# Substitutions in a nanobody directed at a HicB-like antitoxin

The target is a HicB-like antitoxin of toxin-antitoxin system domain-containing protein.

Target sequence: MKLKYAVVFEQTPNNYGAYVPDVPGCISTGKTWDEMQAMIREALTFHIEAMLEDGDPLPEPKMSIEDAIAYHNEPIPEDVLESYAEYGGDGDNTPTISTTFQFVEIEVPAPQAVRAS

Starting nanobody sequence: QVQLQESGGGLVQPGGSLRLSCAASGFTIEDDIMSWVRQAPGEGREWVSSIANSGRLRYYADSVKGRFTIARDNVKNTLYLLMDSLKSDDTAVYYCARNKNSILKAESWGQGTQVTVSS

Predicted complex (target, then binder):
């Protein structure tokens, strides 16, 4: 079956990062744009297949591109920023060069009937 | 070439706190997904937390959410795990891991640091 999720891609000075707002924990990095595309597809496919294997409900692909933009631009809560400053400080201020928002489509096996063993 | 060295483990009572550190060399942690993974005696490794290359994206396993904080210092090239409200179930060896291209696939591991939570 085919599933389509909004994905946020960030370019930093040294590489790319990507995450899927509708699928928490689905993140990846890549050295080039082509590698970034391949790596996030692999990570997303693995997450969805693992959830299917465990019998978990799949994350609904709810977000439009506009929703993903709003999600990405939400301010970080002040208590989280205070924690960053206390423990990470000025050493965790990697700049973002560009941000791209796209849908990524994956194909995963459809759920199968229970086998008689 | 790539080396990860964890420290900061110890013995602590339930409800206590610890800060783990992971000094990295041979690569820049800013560029990668960095993770903490733990292993209790006789069990498999359990993913605990990850931080992405931008630092805005931080993820936690449900078992530690709200109690643990992942942080990094890109100048010192050091990853941290701040652990609060520790429970006996948190007893494990904690490993720092480098995830070059996927949170689900570690390329490098440290030697681990022991955390023991006992009453």
């Amino acid at each position: 079956m085919k599933l389509k999720y909004a994905v946020v891609f960030e370019q930093t000075p040294n590489n790319y990062g990507a995450y899927v707002p509708d699928v928490p924990g689905c993140i990846s990095t890549g050295k080039t744009w082509d590698e970034m595309q391949a790596m996030i597809r692999e990570a997303l496919t693995f997450h969805i297949e693992a959830m299917l294997e465990d019998g978990d409900p799949l994350p609904e692909p709810k977000m439009s591109i506009e929703d993903a933009i709003a999600y990405h631009n939400e301010p970080i809560p002040e208590d989280v920023l205070e924690s960053y400053a206390e423990y990470g400080g000025d050493g965790d201020n990697t700049p973002t060069i560009s941000t791209t928002f796209q849908f990524v489509e994956i194909e995963v096996p459809a759920p199968q009937a229970v086998r008689a063993s | 070439q790539v080396q990860l060295q964890e420290s900061g483990g110890g013995l602590v009572q339930p409800g206590g706190s610890l800060r783990l550190s992971c000094a990295a060399s041979g690569f820049t942690i800013e560029d990668d997904i960095m993770s903490w993974v733990r292993q209790a005696p006789g069990e498999g490794r359990e993913w605990v937390s990850s931080i992405a290359n931008s630092g805005r994206l931080r993820y936690y396993a449900d078992s530690v959410k709200g109690r643990f904080t992942i942080a990094r210092d890109n100048v010192k090239n050091t990853l941290y795990l701040l652990m609060d409200s520790l429970k006996s179930d948190d007893t494990a060896v904690y490993y720092c891991a480098r995830n070059k291209n996927s949170i689900l696939k570690a390329e490098s591991w440290g030697q681990g640091t022991q955390v023991t939570v006992s009453s």

All structures and binding outcomes here are computed predictions, not measurements.

## CDR2 and the target's strands

Trial 1 makes the substitution N53H in the binder's CDR2 loop. The predicted verdict is an equivalent binder. N53 rests against target T12 and hydrogen-bonds to target N15. Histidine, also polar, keeps that bond while spreading its ring across target T12, N15 and G17. The broader contact brings no evident benefit, and N53 stays.

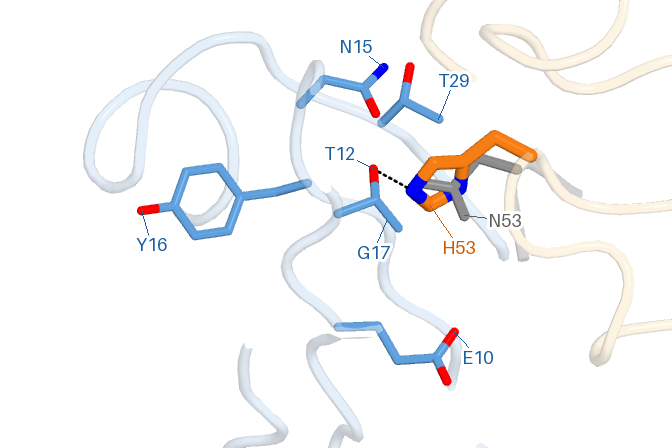
N53H is shown near target T12, N15 and G17, with the old side chain gray, the new one orange and target residues blue. Only one of the repeated predictions is pictured each time, with dashes for its possible hydrogen bonds; the text goes by what most predictions agree on, which may be fewer bonds.

Trial 2 combines R56K and Y59F in CDR2. The pair is predicted to make binding stronger. Binder position 56 stays peripheral, exchanging a faint contact with target H72 for faint ones with E10 and T96. Binder Y59 meets target I27, whereas F59 meets both I27 and Y19. Removing the hydroxyl may suit this largely hydrophobic patch, although the trial cannot separate the two substitutions. Both are carried forward.

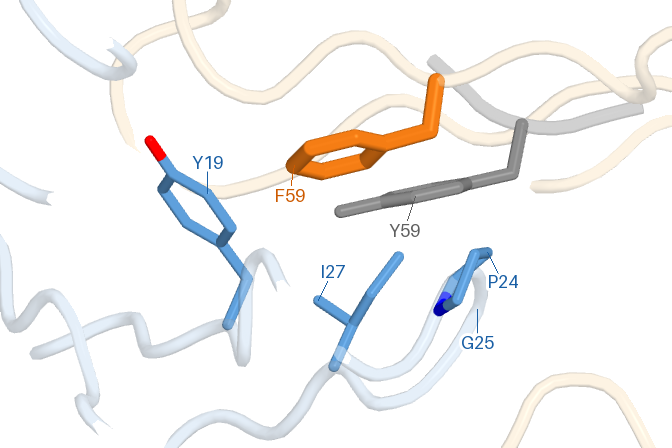
Y59F is shown with target Y19, P24, G25 and I27.

## CDR3 beside target T29

Trial 3 introduces K100N in CDR3. On this prediction, it would leave binding about the same. The lysine only skims the target strand from I27 to T29, while the asparagine variant forms a backbone hydrogen bond with T29. Such a bond need not require a particular side chain, which may explain the lack of gain. K100 stays.

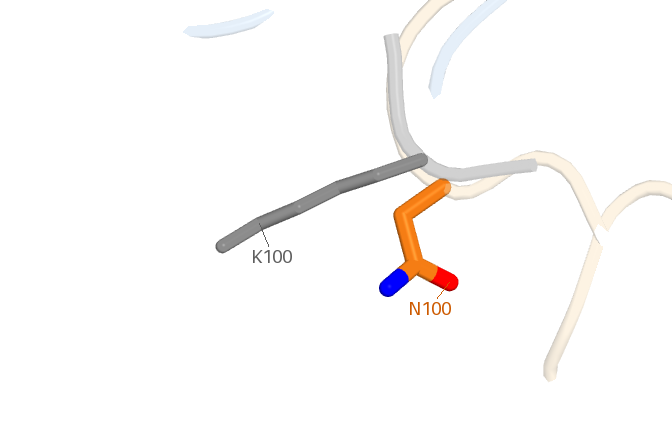
K100N is shown with no target residue close enough to be drawn.

## CDR2 between the target's loop and strands

Trial 4 places G55E in CDR2. Compared with the best design so far, this variant shows a gain in predicted affinity. Glutamate, like glycine, only grazes target D92, so its own contacts do not explain the result. The effect may be indirect: binder K56 now lies against target H72, framework R19 hydrogen-bonds to the backbone of target Y87, and binder N53 shifts its packing from target G17 to N15. G55E is kept.

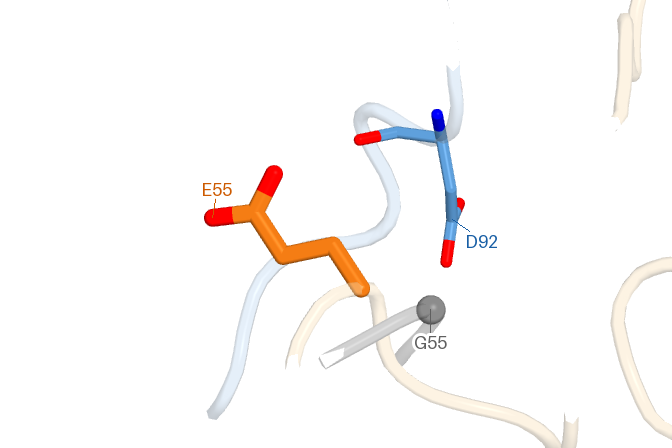
G55E is shown beside target D92.

Trial 5 pairs N53S with the reversion F59Y. The predicted verdict is an impaired binder. Binder N53 hydrogen-bonds to target T12 and N15 and also lies against N15; the shorter serine keeps only the N15 bond. Binder Y59 retains phenylalanine's contacts with target Y19 and I27 and adds a hydrogen bond to E10. The pose shifts, however, and binder D31 loses its hydrogen bond to target N14. Either substitution could be responsible, and neither is kept.

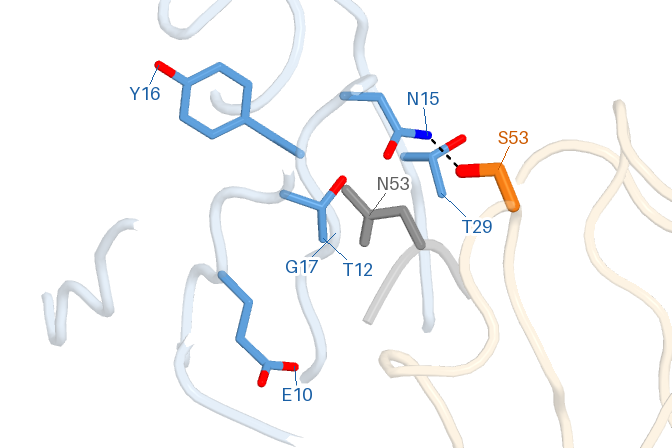
N53S is shown near target E10, T12, N15 and G17.

## The far end of CDR3

Trial 6 makes the substitution K105R. It is expected to make essentially no difference to binding. Both side chains are positively charged, and neither holds a lasting contact with the target in this design, which is consistent with the neutral result. K105 stays.

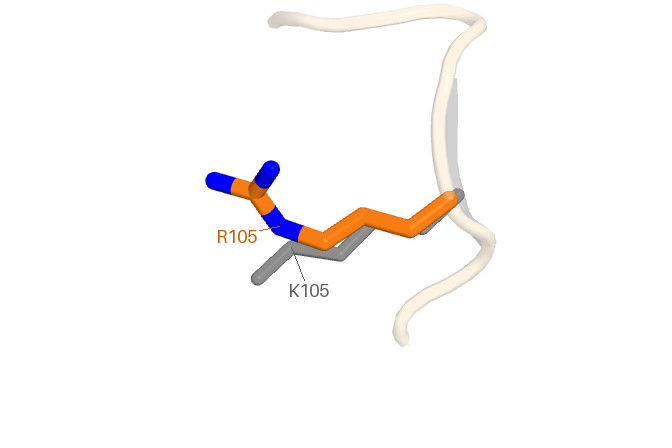
K105R is shown with no target residue near enough to appear.

## Contacts with the target's helices

Trial 7 introduces R58F in CDR2. On this prediction, it would make binding weaker. Arginine lies along target Y84 and hydrogen-bonds to it, whereas phenylalanine only brushes target V80 and Y84. Nearby, binder N53 loses its bond to target T12, and binder L57 loses contact with target E10. The rigid ring may fit poorly here and unsettle its neighbors. R58 stays.

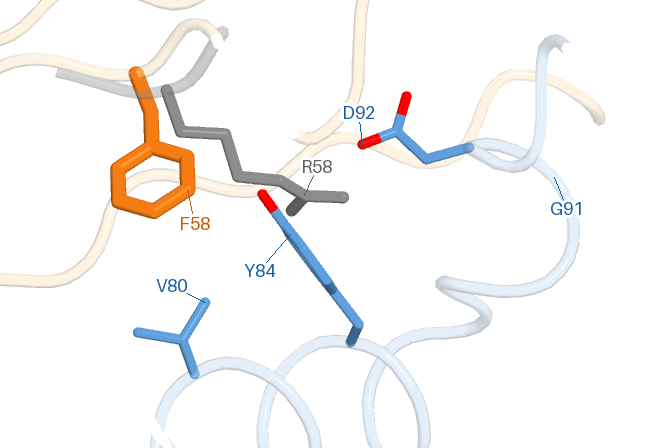
R58F is shown with target V80, Y84, G91 and D92.

Trial 8 places N101Y in CDR3. Compared with the best design so far, the variant shows little change in predicted affinity. Asparagine contacts target T29 and M39, and its backbone bonds to that of T29. The larger tyrosine spans target S28, M39, E42, A43 and F46 and hydrogen-bonds to E42, but the backbone pairing disappears and CDR1 contacts rearrange. Gains and losses plausibly cancel, and N101 stays.

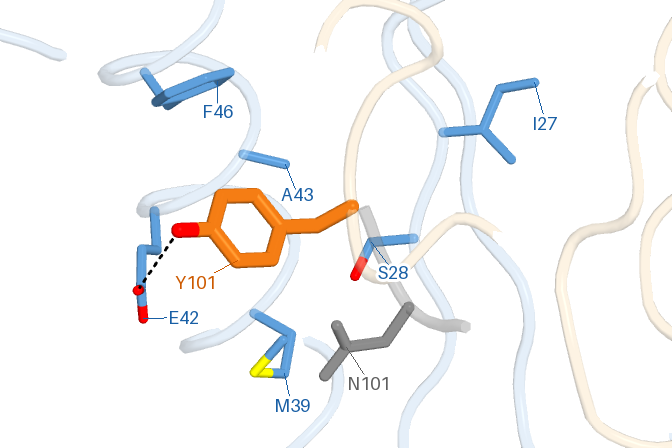
N101Y is shown near target S28, M39, E42, A43 and F46, with the old binder laid onto the new pose.

Trial 9 combines K100Q and S102I in CDR3. The predicted verdict is an improved binder. Binder K100 offers a backbone hydrogen bond to target T29. Glutamine keeps it, adds backbone pairing with T29, rests against target T29 and M39, and hydrogen-bonds to target E35.

At binder position 102, serine scarcely reaches target M39, while isoleucine settles against target A43 and F46, a nonpolar helical surface suited to its branched hydrocarbon. Between them, binder N101 trades its contacts with target T29 for hydrogen bonds to S28 and E42. This trial alone cannot divide the credit, and both substitutions are carried forward.

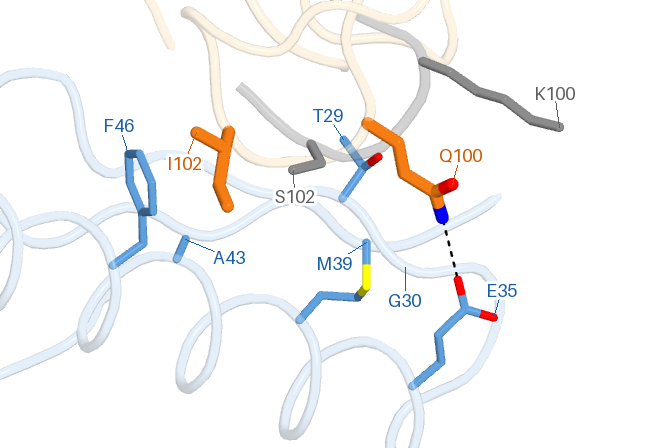
K100Q and S102I are shown with target T29, E35, M39, A43 and F46.

Trial 10 makes the reversion Q100K. It is predicted to leave binding much as it is. Lysine preserves the backbone bonds to target T29 but gives up glutamine's packing and its bond to target E35. Those contacts therefore seem dispensable, which points to S102I as the main source of the preceding gain. The best design so far keeps Q100.

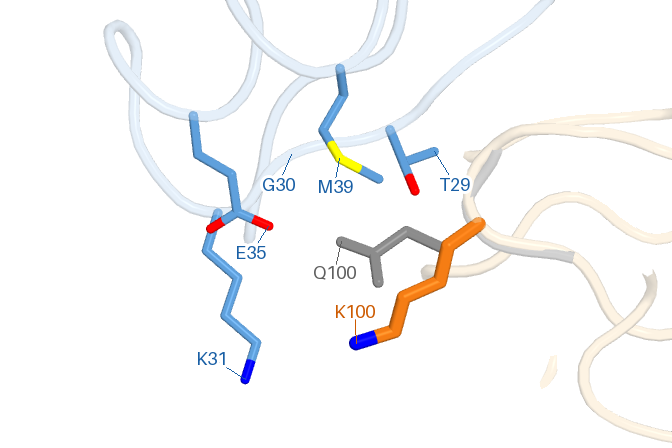
Q100K is shown with target T29, G30, K31, E35 and M39.

## Across the CDR2 contact surface

Trial 11 introduces F59T. On this prediction, it would weaken binding. Phenylalanine covers target Y19 and I27. Threonine still meets I27, and it touches target G25 and hydrogen-bonds to its backbone, but no longer reaches Y19. The new polar bond apparently cannot replace the aromatic contact, so F59 stays.

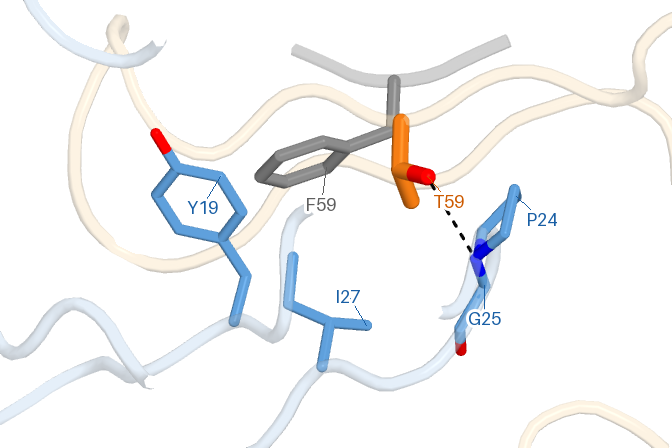
F59T is shown with target Y19, P24, G25 and I27.

Trial 12 combines S50V and K56L. Compared with the best design so far, this variant shows a large loss of predicted affinity. At binder position 50, serine and valine both merely graze target I27. Binder K56 lies against target H72 and hydrogen-bonds to N73; leucine, whose side chain cannot form that bond, meets target E10 instead. Binder Q100 also loses its backbone pairing with target T29. Losing lysine's polar contact may matter, but so may valine's added bulk. Neither substitution is kept.

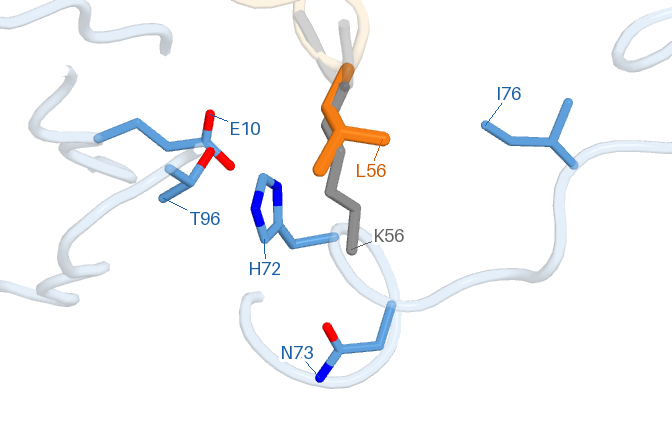
K56L is shown with target E10, H72, N73, I76 and T96.

Trial 13 pairs E55H with R58V. The predicted verdict is an equivalent binder. Histidine, like glutamate, makes only glancing contact with target D92, now extended to Y84 and T94. Valine gives up arginine's packing against target Y84 and its salt bridge to D92, with no lasting contact in return. The contacts do not explain why this is tolerated. Removing a negative charge near target D92 may compensate, or a small residue may fit position 58 more easily than phenylalanine. E55 and R58 stay.

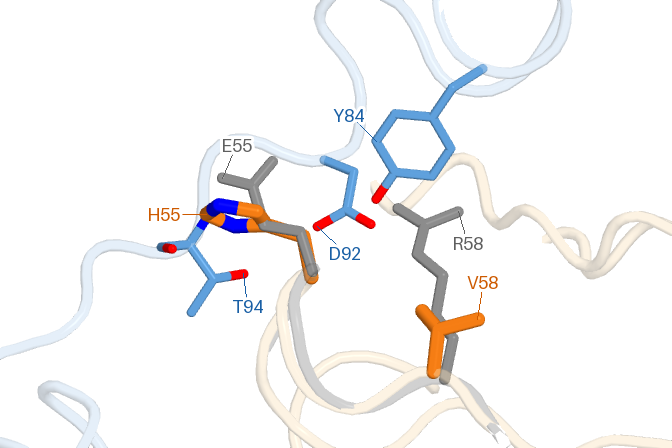
E55H and R58V are shown with target Y84, D92 and T94.

## Around the target's D92 and T94 loop

Trial 14 combines E30S in CDR1 with Q100K in CDR3. Together they are predicted to make binding weaker. Binder E30 rests against target T94 and hydrogen-bonds to it, whereas serine has no stable partner. Lysine again keeps only the backbone bonds to target T29. Because Q100K alone is neutral, E30S is the likely cause, perhaps because serine is too short to reach the target loop. Neither is kept.

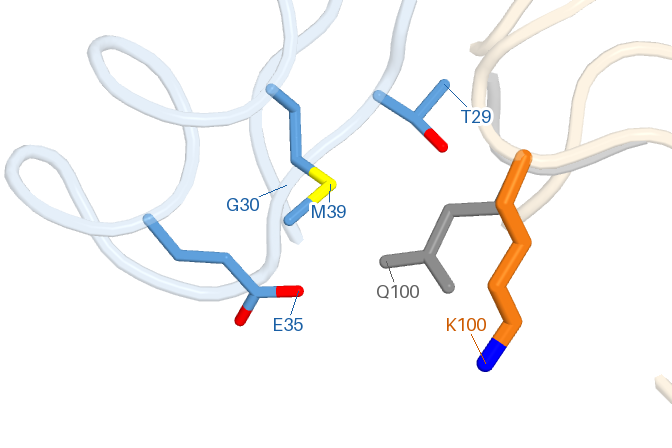
Q100K is shown with target T29, G30, E35 and M39.

Trial 15 pairs E30P with R58Q. On this prediction, they would make binding far weaker. Proline loses the contacts with target T94 and may also constrain the CDR1 backbone. Glutamine lacks the charge for arginine's salt bridge to target D92 and only brushes target V80 and Y84. Releasing the same target loop from both positions could explain the large loss, though their shares are unknown. E30 and R58 stay.

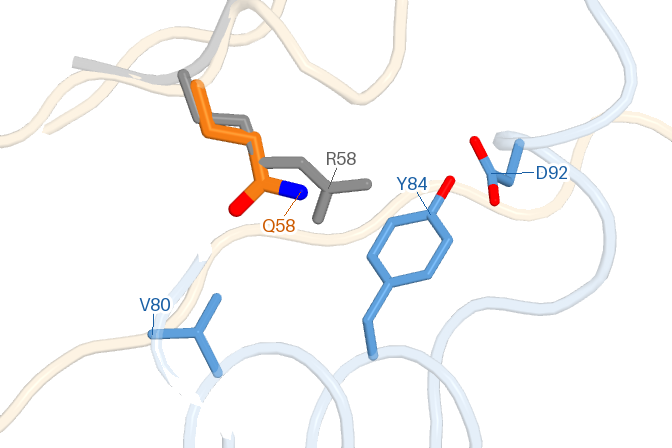
R58Q is shown with target V80, Y84 and D92.

Trial 16 places I51V in CDR2. Compared with the best design so far, the variant shows about the same predicted affinity. Isoleucine has only a marginal contact with target D92, and the shorter valine loses it. That contact seems to contribute little, and I51 stays.

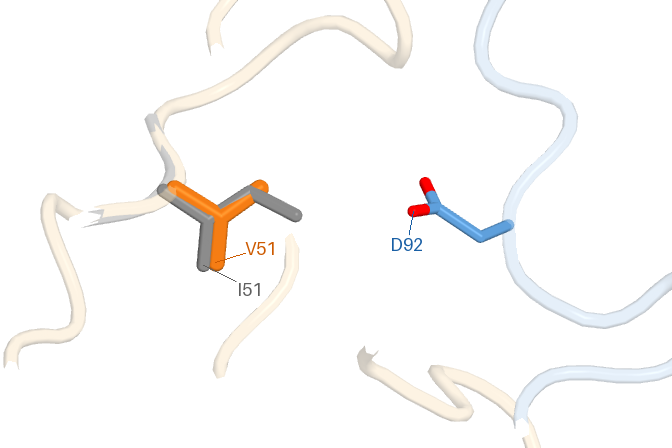
I51V is shown beside target D92.

## The interface as a whole

The best design overall comes from trial 9 and carries G55E, R56K, Y59F, K100Q and S102I. It is predicted to bind far better than the starting nanobody, with moderate confidence in the modelled interface.

Final nanobody sequence: QVQLQESGGGLVQPGGSLRLSCAASGFTIEDDIMSWVRQAPGEGREWVSSIANSEKLRFYADSVKGRFTIARDNVKNTLYLLMDSLKSDDTAVYYCARNQNIILKAESWGQGTQVTVSS

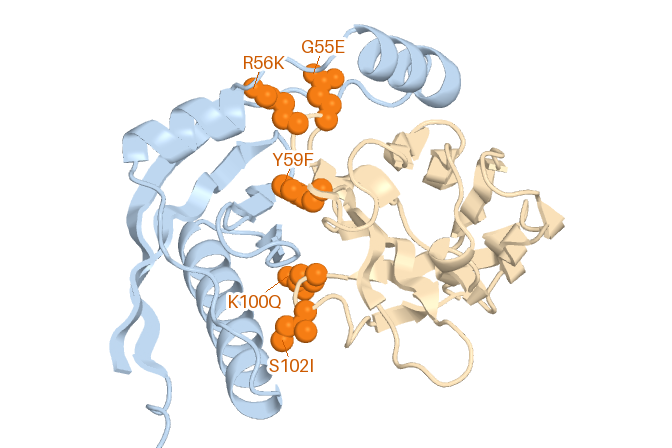
The final complex is shown with the target pale blue, the binder pale orange and the side chains that differ from the start as orange spheres.

The predictions favor hydrophobic side chains where the target offers nonpolar surface: phenylalanine at binder position 59, against target Y19 and I27, and isoleucine at 102, against target A43 and F46. Elsewhere they favor polar residues with enough reach: glutamate at binder position 30 for target T94 and, less certainly, lysine at 56 for target H72 and N73, and asparagine or histidine at 53 for target T12 and N15. Arginine at 58 suits target Y84 and D92, although valine is tolerated alongside E55H. Glutamate is preferred to glycine at 55, for unclear reasons.

Untested binder residues also carry the modelled interface. D31 meets target N14 and N15, I33 covers target I27 to T29, framework R72 and N74 hold the target loop around G91 and D92, and framework R19, Y80 and L82 lie against target Y87.

The predictions argue against shortening E30, placing phenylalanine at 58 or threonine at 59, and making the pairs N53S with F59Y, S50V with K56L, or E30P with R58Q. They favor covering the target's nonpolar patches while preserving the surrounding polar contacts; a broader contact alone, as with N53H or N101Y, brings no predicted gain.